# A nanobody against an Mvd1 C-terminal domain-containing protein

The nanobody covers a largely helical face of its target, an Mvd1 C-terminal domain-containing protein. Its framework and CDR2 lie along a helical stretch of hydrophobic and charged side chains. CDR1 sits near the target's N-terminal tail, and CDR3 reaches an aromatic patch bordered by loops. All structures and binding effects here come from computation and have yet to be checked by experiment.

Target sequence: MQQTVATSDLFKERITNVVPKHMKLMEEAVAARDFEKFAEVTMKDSNSFHATCADTYPPIYYMNDVSRAAVRAVEAINAAAGKTIAAYTYDAGPNCVVYYLEKDTAAVVGTFFPLLTSTEGWKAEAKSYASGGVQLEEAVATLIQGGVSRVIQTGVGEGPVKTEQHLA

Starting nanobody: QVQLQESGGGLVQAGGSLRLSCAASGSIDRIMYMGWYRQAPGKLRELVAAIFSDGSTLYADSVKGRFTISRDNAKNTVYLQMNSLKAEDTAVYYCNAMIIYRGGGGEYWGQGTQVTVSS

Folding the sequences together gives this model.
């Protein structure tokens, strides 16, 4: 039953204040070609959206354990790099989108591909990046291995590269 | 997926009226809210009005009493009736929605429609 979503304070705060702020920050990051700022705003906006959904009754939870494991993987990639080189985002569903610059493909693809070798959708060169990834905690790796049904890799020139992971 | 299409913008004299429309199309199971933001050059994008799935509404203080948001659920369309327009209402108006469909959803934006209020 998709129930009446009462107007919550978080919906009002998000649409009144958070969205305009994040849009301004995003515009500034794009104009400056500042990927690190783009990534930070992207992830914070995703977090704001899902927190707002959880503030309903009954609560709306789009992310599952596999989704949260993918967040941990992105955090591990950024920690190993010592800066933010990858950004997750989730909309109203469990599917993860990961943004990264082409130069950081080995860190991102190298982390996810070894966990998802039997998953359809990888480009042929994906296995060449496997040595470039980071080690994940066993529980995180196990959840990802079991939870992704399809991968879509896409990219445009010198701009950010996008990888979608469609969760089971 | 989902697309939002605005219409109804244009040039109008101060004190006049315009009606904006925004139609949602694509895979749609439920619309959690639809609404309007506006952005004037050099300004932050600001909320103008929203209507939630339960029919409740929210208005920016600057437009209360002059603007009315309404919807047609059968057409997945929201309307913004703008009366007593002022020069400071000049902006690009953007439709925004949170939409759920089978297997996903999210927040969506239209391309924007220009409203220009002349003296």
């Amino acid at each position: 039953m998709q129930q009446t979503v009462a107007t919550s304070d978080l919906f009002k705060e998000r649409i009144t204040n958070v969205v305009p702020k994040h849009m301004k920050l995003m515009e500034e990051a794009v104009a400056a070609r500042d990927f690190e700022k783009f990534a930070e705003v992207t992830m914070k906006d995703s977090n704001s959206f899902h927190a707002t959904c959880a503030d309903t009754y009954p609560p709306i939870y789009y992310m599952n354990d596999v989704s949260r494991a993918a967040v941990r993987a992105v955090e591990a990639i950024n920690a190993a790099a010592g800066k933010t080189i990858a950004a997750y985002t989730y909309d109203a569903g469990p599917n993860c989108v990961v943004y990264y610059l082409e130069k950081d493909t080995a860190a991102v693809v190298g982390t996810f591909f070894p966990l998802l070798t039997s998953t359809e959708g990888w480009k042929a060169e994906a296995k060449s990046y496997a040595s470039g990834g980071v080690q994940l905690e066993e529980a995180v790796a196990t959840l990802i291995q079991g939870g992704v049904s399809r991968v879509i890799q896409t990219g445009v020139g010198e701009g950010p590269v996008k990888t979608e992971q469609h969760l089971a | 997926q989902v697309q939002l299409q605005e219409s109804g913008g244009g040039l109008v004299q101060a004190g006049g009226s315009l009606r904006l429309s925004c139609a949602a199309s694509g895979s749609i199971d439920r619309i959690m809210y639809m609404g309007w933001y506006r952005q004037a050059p050099g300004k932050l994008r600001e909320l103008v009005a929203a209507i939630f799935s339960d029919g409740s509404t929210l208005y920016a203080d600057s437009v209360k009493g002059r603007f009315t948001i309404s919807r047609d659920n059968a057409k997945n369309t929201v309307y913004l009736q703008m009366n007593s327009l002022k020069a400071e209402d000049t902006a690009v108006y953007y439709c925004n929605a949170m939409i759920i469909y089978r297997g996903g959803g999210g927040e969506y934006w239209g391309q924007g429609t220009q409203v220009t209020v002349s003296s």

Residues are numbered sequentially along each chain, without an antibody numbering scheme. Each variant is made from the parent, the best design up to that point, and is compared with it.

## The edges of CDR3 and CDR1

Y101F, in CDR3, is predicted to leave binding about the same. Neither the tyrosine nor the phenylalanine keeps steady contact with the target, so the hydroxyl appears to have no job in this pose. The starting design remains the parent.

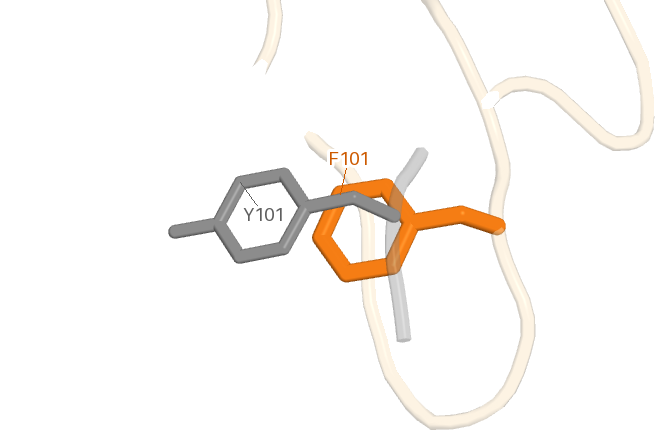
Y101F, with no target residue near enough to draw; close-ups show the old side chain in gray, the new one in orange and target residues in blue. Only one of the repeated predictions is pictured each time, with dashes for its possible hydrogen bonds; the discussion ignores those that don't recur across predictions.

With R30S, in CDR1, predicted affinity is also essentially unchanged. The arginine rests against target Q2, while the short serine makes no lasting contact. That touch at the tip of the tail seems to be worth little, and the edit is not kept.

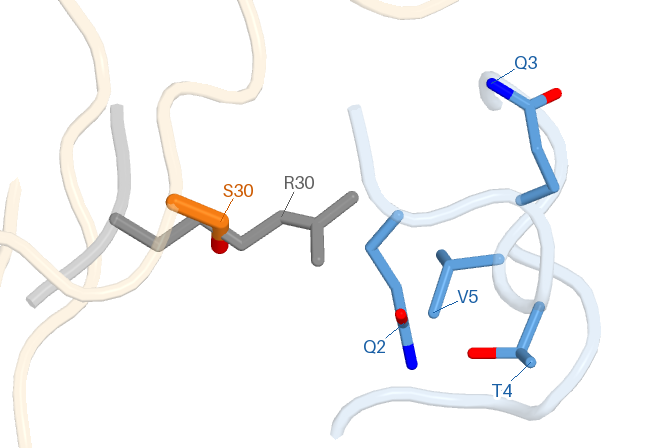
R30S beside target Q2, Q3, T4 and V5.

## CDR3 at the aromatic patch

G105P is predicted to strengthen binding. The glycine forms a backbone hydrogen bond with target A92. Proline, which has no backbone NH to donate, gives up that bond and settles against target F49, C53, I60 and Y62. Its compact nonpolar ring suits this hydrophobic patch and may also steady the glycine-rich loop. Framework Q39 gains a hydrogen bond to target E27 as well, and the variant becomes the parent.

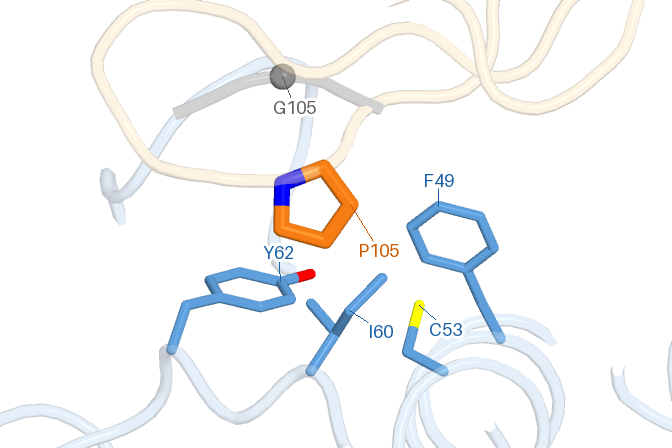
G105P with target F49, C53, I60 and Y62, the old binder superimposed on the new pose.

P105M is expected to hurt binding severely. The proline's fit against target F49, C53, I60 and Y62 gives way to a complex that cannot be modelled reliably. Methionine is hydrophobic too, so the trouble may be its greater length or the backbone shape it allows. P105 stays.

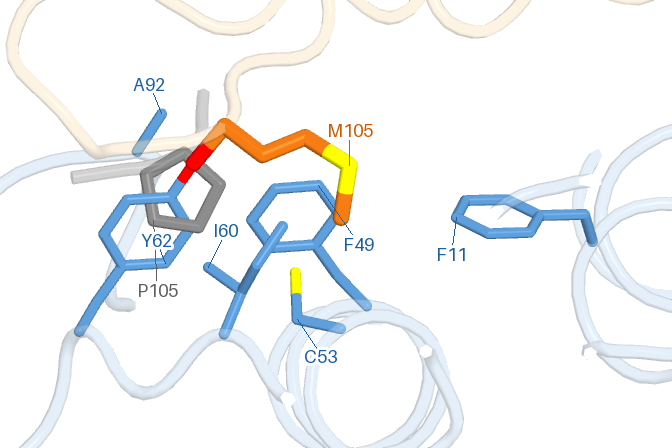
P105M among target F11, F49, C53, I60, Y62 and A92.

## CDR2 and CDR1 along the helix and tail

The CDR2 variant F52I is predicted to bind more tightly. Isoleucine touches target F11 and I15, just as the phenylalanine does, but its neighbors gain contacts. Binder M32 reaches target F11, A50 meets target I15, and S53 forms a hydrogen bond to the backbone of target A6. A smaller hydrophobic side chain probably lets this part of the nanobody sit closer. I52 is carried forward.

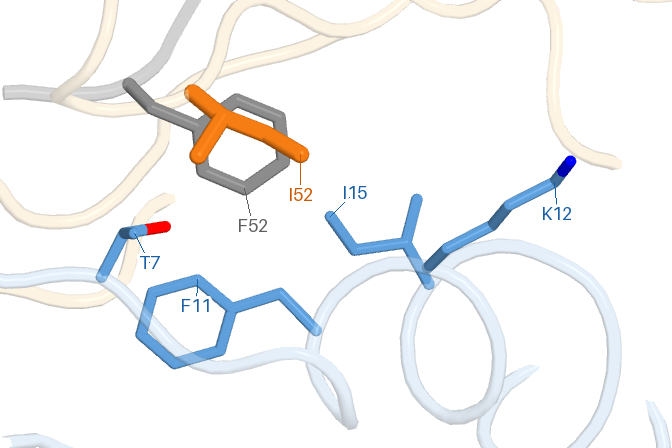
F52I with target T7, F11, K12 and I15.

Combining R30S, M32K, Y101F and P105G increases predicted affinity, and the pose shifts. In CDR1, S30 loses the arginine's faint contact with target A6. K32 trades the methionine's nonpolar contacts with target A6, F11 and I60 for a hydrogen bond to the backbone of target Q3 and a contact with V5. Lysine suits such a spot, since its amine can bond to an exposed carbonyl while its carbon chain lies against a valine.

In CDR3, F101 loses a hydrogen bond that Y101 makes in this parent to the backbone of target A92. G105 gives up the proline's hydrophobic contacts and its backbone bond to target G93, and restores the backbone bond to A92. Elsewhere, I52 gains target A6, S53 bonds to target T4, and M98 reaches target Y62. The Q39 bond to target E27 disappears, as do the contacts of A50 and I52 with target I15.

No one edit can take the credit. R30S and Y101F make little difference on their own, but those comparisons use the starting design. All four edits pass into the new parent.

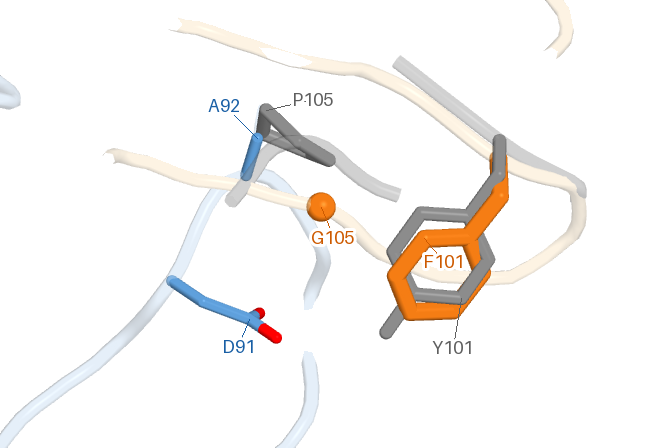
P105G and Y101F near target D91 and A92, the old binder superimposed on the new pose.

## CDR2 and the glycine run of CDR3

Together, A50P, S53H, G104Y and G105R are expected to reduce affinity sharply. In the parent, A50 grazes target I15, S53 bonds to target T4, G104 brushes target A92 and G93, and G105 makes its backbone bond to A92. The variant has no dependable pose from which to read new contacts. Large side chains may crowd the CDR3 tip, or proline may distort the strand entering CDR2, but the effects cannot be separated. The parent is retained.

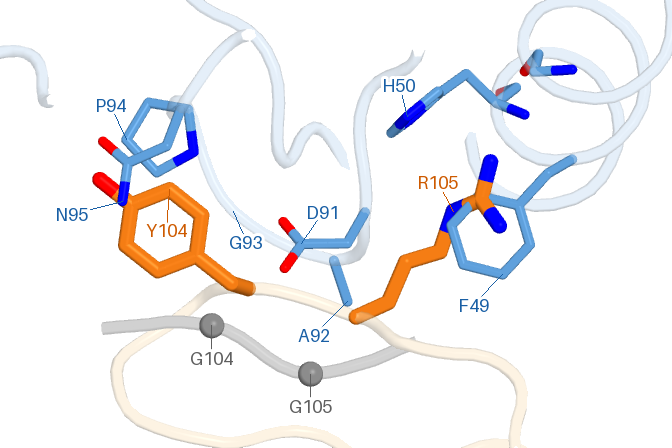
G105R and G104Y near target F49, H50, D91, A92 and G93, the variant superimposed on the parent's pose.

A variant carrying I52R, D54Q, I100M and G103A is predicted to bind much more weakly. R52 keeps target F11, trades A6 for V5 and bonds to the V5 backbone. Q54 turns a faint contact with target A6 into a firmer one and bonds to the backbone of target Q2. M100 adds target A92 to the isoleucine's contact with Y62, while A103, like the glycine, only skims target N95. Binder Y33 gains target V5, and S53 loses its bond to T4.

These mostly added contacts do not explain the result. Placing a charged arginine against the nonpolar target F11 is one possible cost, though it is not isolated here. None of the edits is kept.

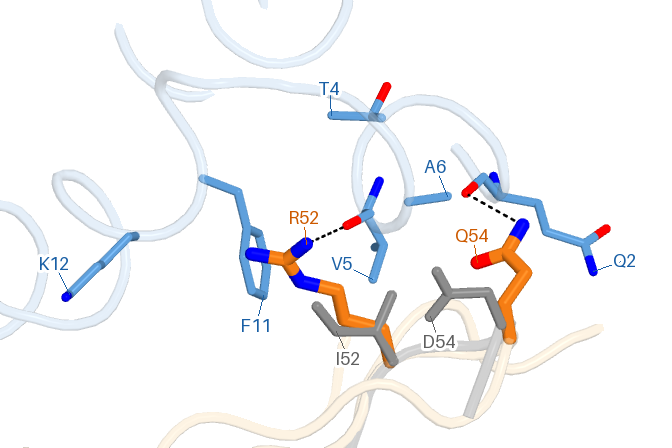
I52R and D54Q with target Q2, T4, V5, A6, F11 and K12.

G106D alone is predicted to weaken binding greatly. The glycine lies lightly against target D91 and A92, and with aspartate the nanobody finds no convincing placement. The new carboxylate may be repelled by D91, or the loop may need glycine's small size and flexibility. G106 stays.

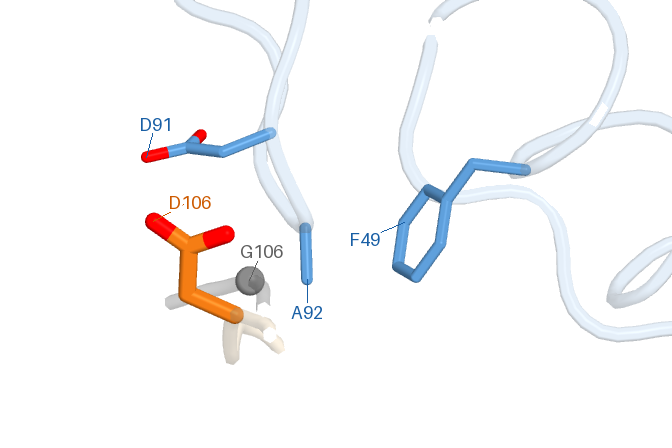
G106D beside target F49, D91 and A92.

## The tail and the hydrophobic center

Predicted affinity decreases with K32D. The lysine bonds to the backbone of target Q3 and leans on V5. Aspartate instead lies against target T4 and V5, with hydrogen bonds to T4 and the V5 backbone. Binder Y33 gains target V5, but I100 loses target Y62. The added bonds may not repay the cost of stripping water from a short, charged side chain, or the lost CDR3 contact may matter more. The parent keeps K32.

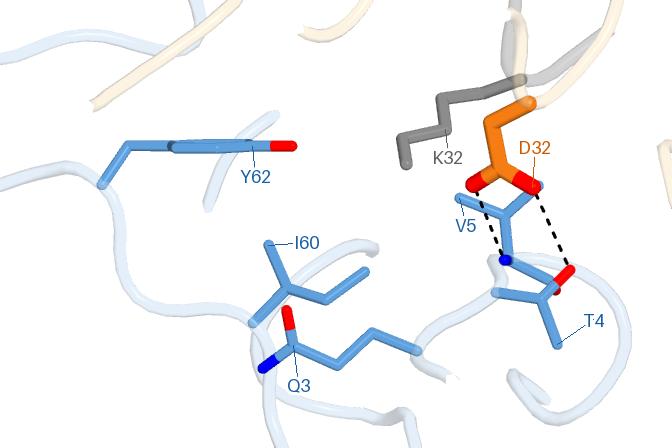
K32D with target Q3, T4, V5, I60 and Y62.

The set Y33K, I52M, G104H and G106Y is expected to hurt binding badly. In the parent, Y33 covers target F11 and I15, I52 meets target A6 and F11, and the two glycines skirt the target loop from D91 to G93. The variant's placement is too uncertain to assign contacts. Replacing an aromatic ring with a charge at the hydrophobic center could be responsible, as could added bulk in CDR3. The set is dropped.

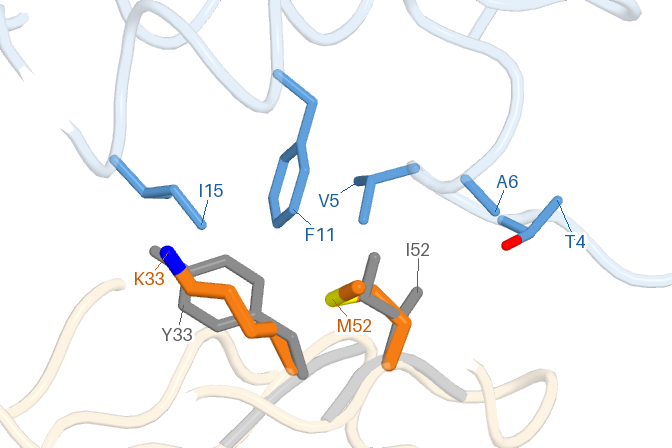
Y33K and I52M near target T4, V5, A6, F11 and I15, the variant superimposed on the parent's pose.

## The aromatic patch and the adjoining helix

G105Y brings a large decrease in predicted affinity. Tyrosine exchanges the glycine's backbone bond to target A92 for contacts with target F49, C53, I60 and Y62, and the pose shifts. Binder M98 moves from target Y62 to F11, and F101 gains target A92. In CDR2, I52 loses target A6 and S53 loses its bond to T4.

Proline reaches the same four target residues with a favorable prediction in an earlier parent, so touching the patch is not enough. Taken with the methionine result, this suggests that position 105 accommodates only compact residues. The glycine is retained.

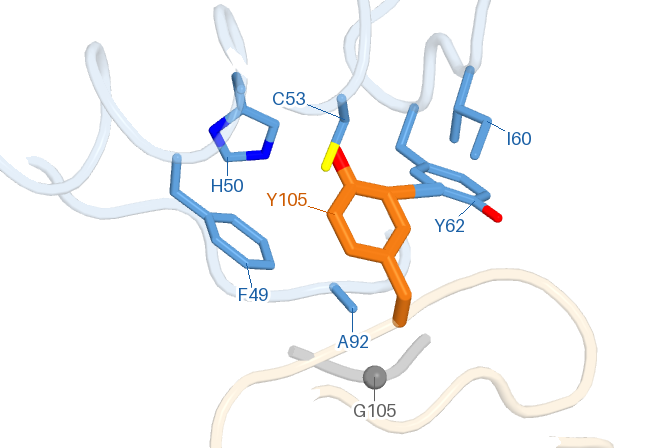
G105Y with target F49, H50, C53, I60, Y62 and A92, the old binder superimposed on the new pose.

I100F is predicted to weaken binding. The isoleucine contacts target Y62, and phenylalanine extends this to target F49 and A92. However, binder M98 loses Y62, so the larger ring may gain its contacts at a neighbor's expense. I100 stays.

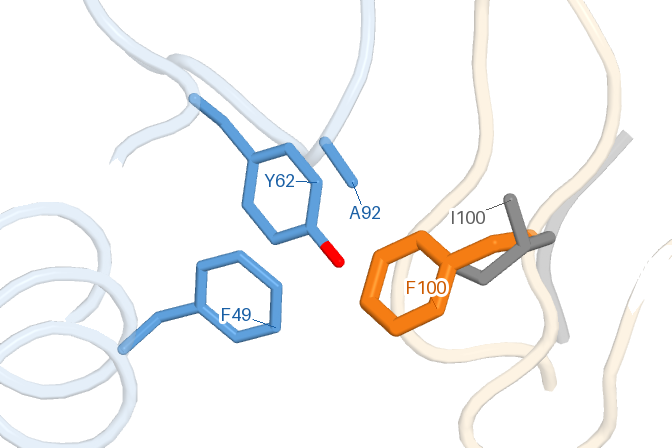
I100F against target F49, Y62 and A92.

With K32H, I52W, M98V and E107W, predicted affinity falls steeply. H32 touches target T4 in place of the lysine's Q3 bond and V5 contact. W52 keeps target A6 and F11, adds I15 and bonds to the A6 backbone. The shorter V98 keeps target V5 and gains F11, but no longer reaches F49 or Y62. W107 lies against target F11, R14, I15 and F49. It removes the glutamate's like-charge approach to target D45, but also its salt bridge with target R14.

Elsewhere, Q39 regains its bond to target E27, while L47 loses target T16, S53 loses T4 and L58 loses I15. Two tryptophans may hold the neighboring residues off the target, and the missing salt bridge may add to the cost, though no single cause is established. The parent is unchanged.

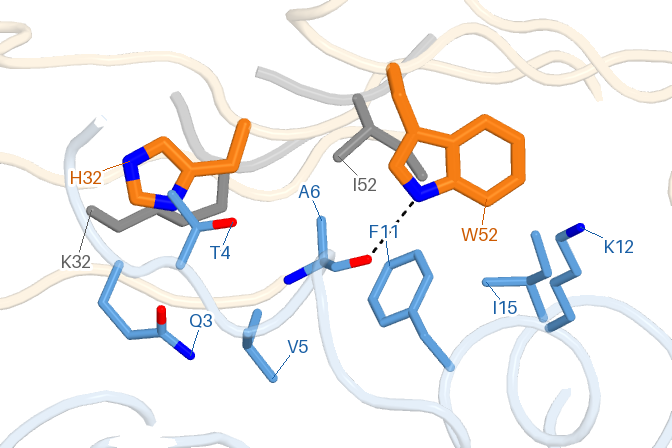
I52W and K32H with target Q3, T4, V5, A6, F11, K12 and I15.

Y33F, L58K, I100F and G103N in combination are expected to reduce affinity heavily. In the parent, Y33 contacts target F11 and I15, L58 contacts target F11, K12 and I15, I100 meets target Y62, and G103 is just within reach of target N95. No trustworthy pose emerges for the variant. I100F is unfavorable by itself, and K58 would bring a positive charge to a hydrophobic site beside target K12, but each edit's share is unknown. None is kept.

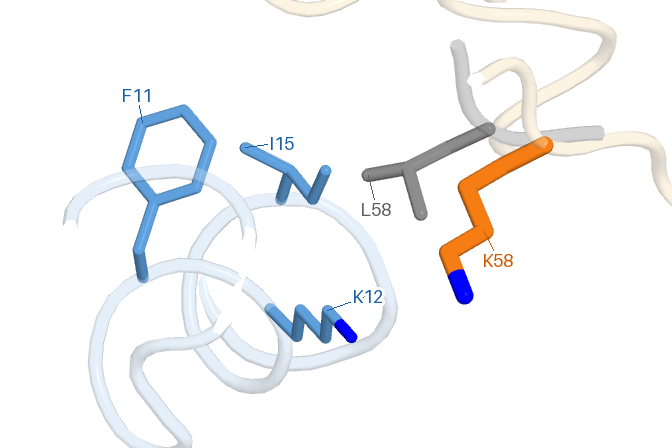
L58K beside target F11, K12 and I15.

## What the target wants from a binder

The best design overall differs from the start by R30S, M32K, F52I and Y101F, with position 105 back at glycine. It is predicted to bind much more tightly than the starting nanobody, and its modelled interface carries moderate confidence.

Final nanobody: QVQLQESGGGLVQAGGSLRLSCAASGSIDSIKYMGWYRQAPGKLRELVAAIISDGSTLYADSVKGRFTISRDNAKNTVYLQMNSLKAEDTAVYYCNAMIIFRGGGGEYWGQGTQVTVSS

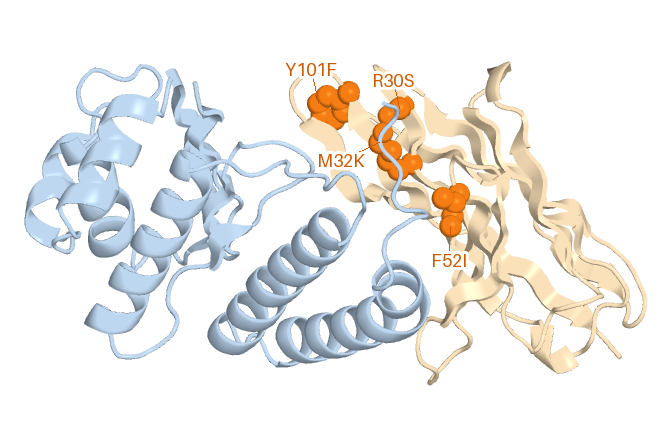
The whole final complex, with the target in pale blue, the binder in pale orange and the side chains that differ from the start as orange spheres.

The predictions favor hydrophobic cover over target F11 and I15, supplied by binder Y33, I52 and L58. At position 52, isoleucine does better than phenylalanine. Along the target's tail, they favor lysine over aspartate at binder position 32, with K32 and S53 supplying hydrogen bonds. Binder positions 30 and 101 appear to contribute little.

The framework extends the interface along the helix. Binder Y37 bonds to the backbone of target I15, and with L44, R45, L47 and W109 it covers the stretch from I15 to K24. These residues are never varied, so their roles rest on modelled contacts alone.

At target F49 and Y62, the predictions favor the aliphatic pair M98 and I100, with E107 forming a salt bridge to target R14 nearby. The CDR3 tip does best with compact residues: glycine or, in an earlier setting, proline at 105, and glycine at 106. The predictions argue against large side chains at 105, phenylalanine at 100 and aspartate next to target D91. They also suggest caution with new contacts that come at the expense of a neighbor's fit.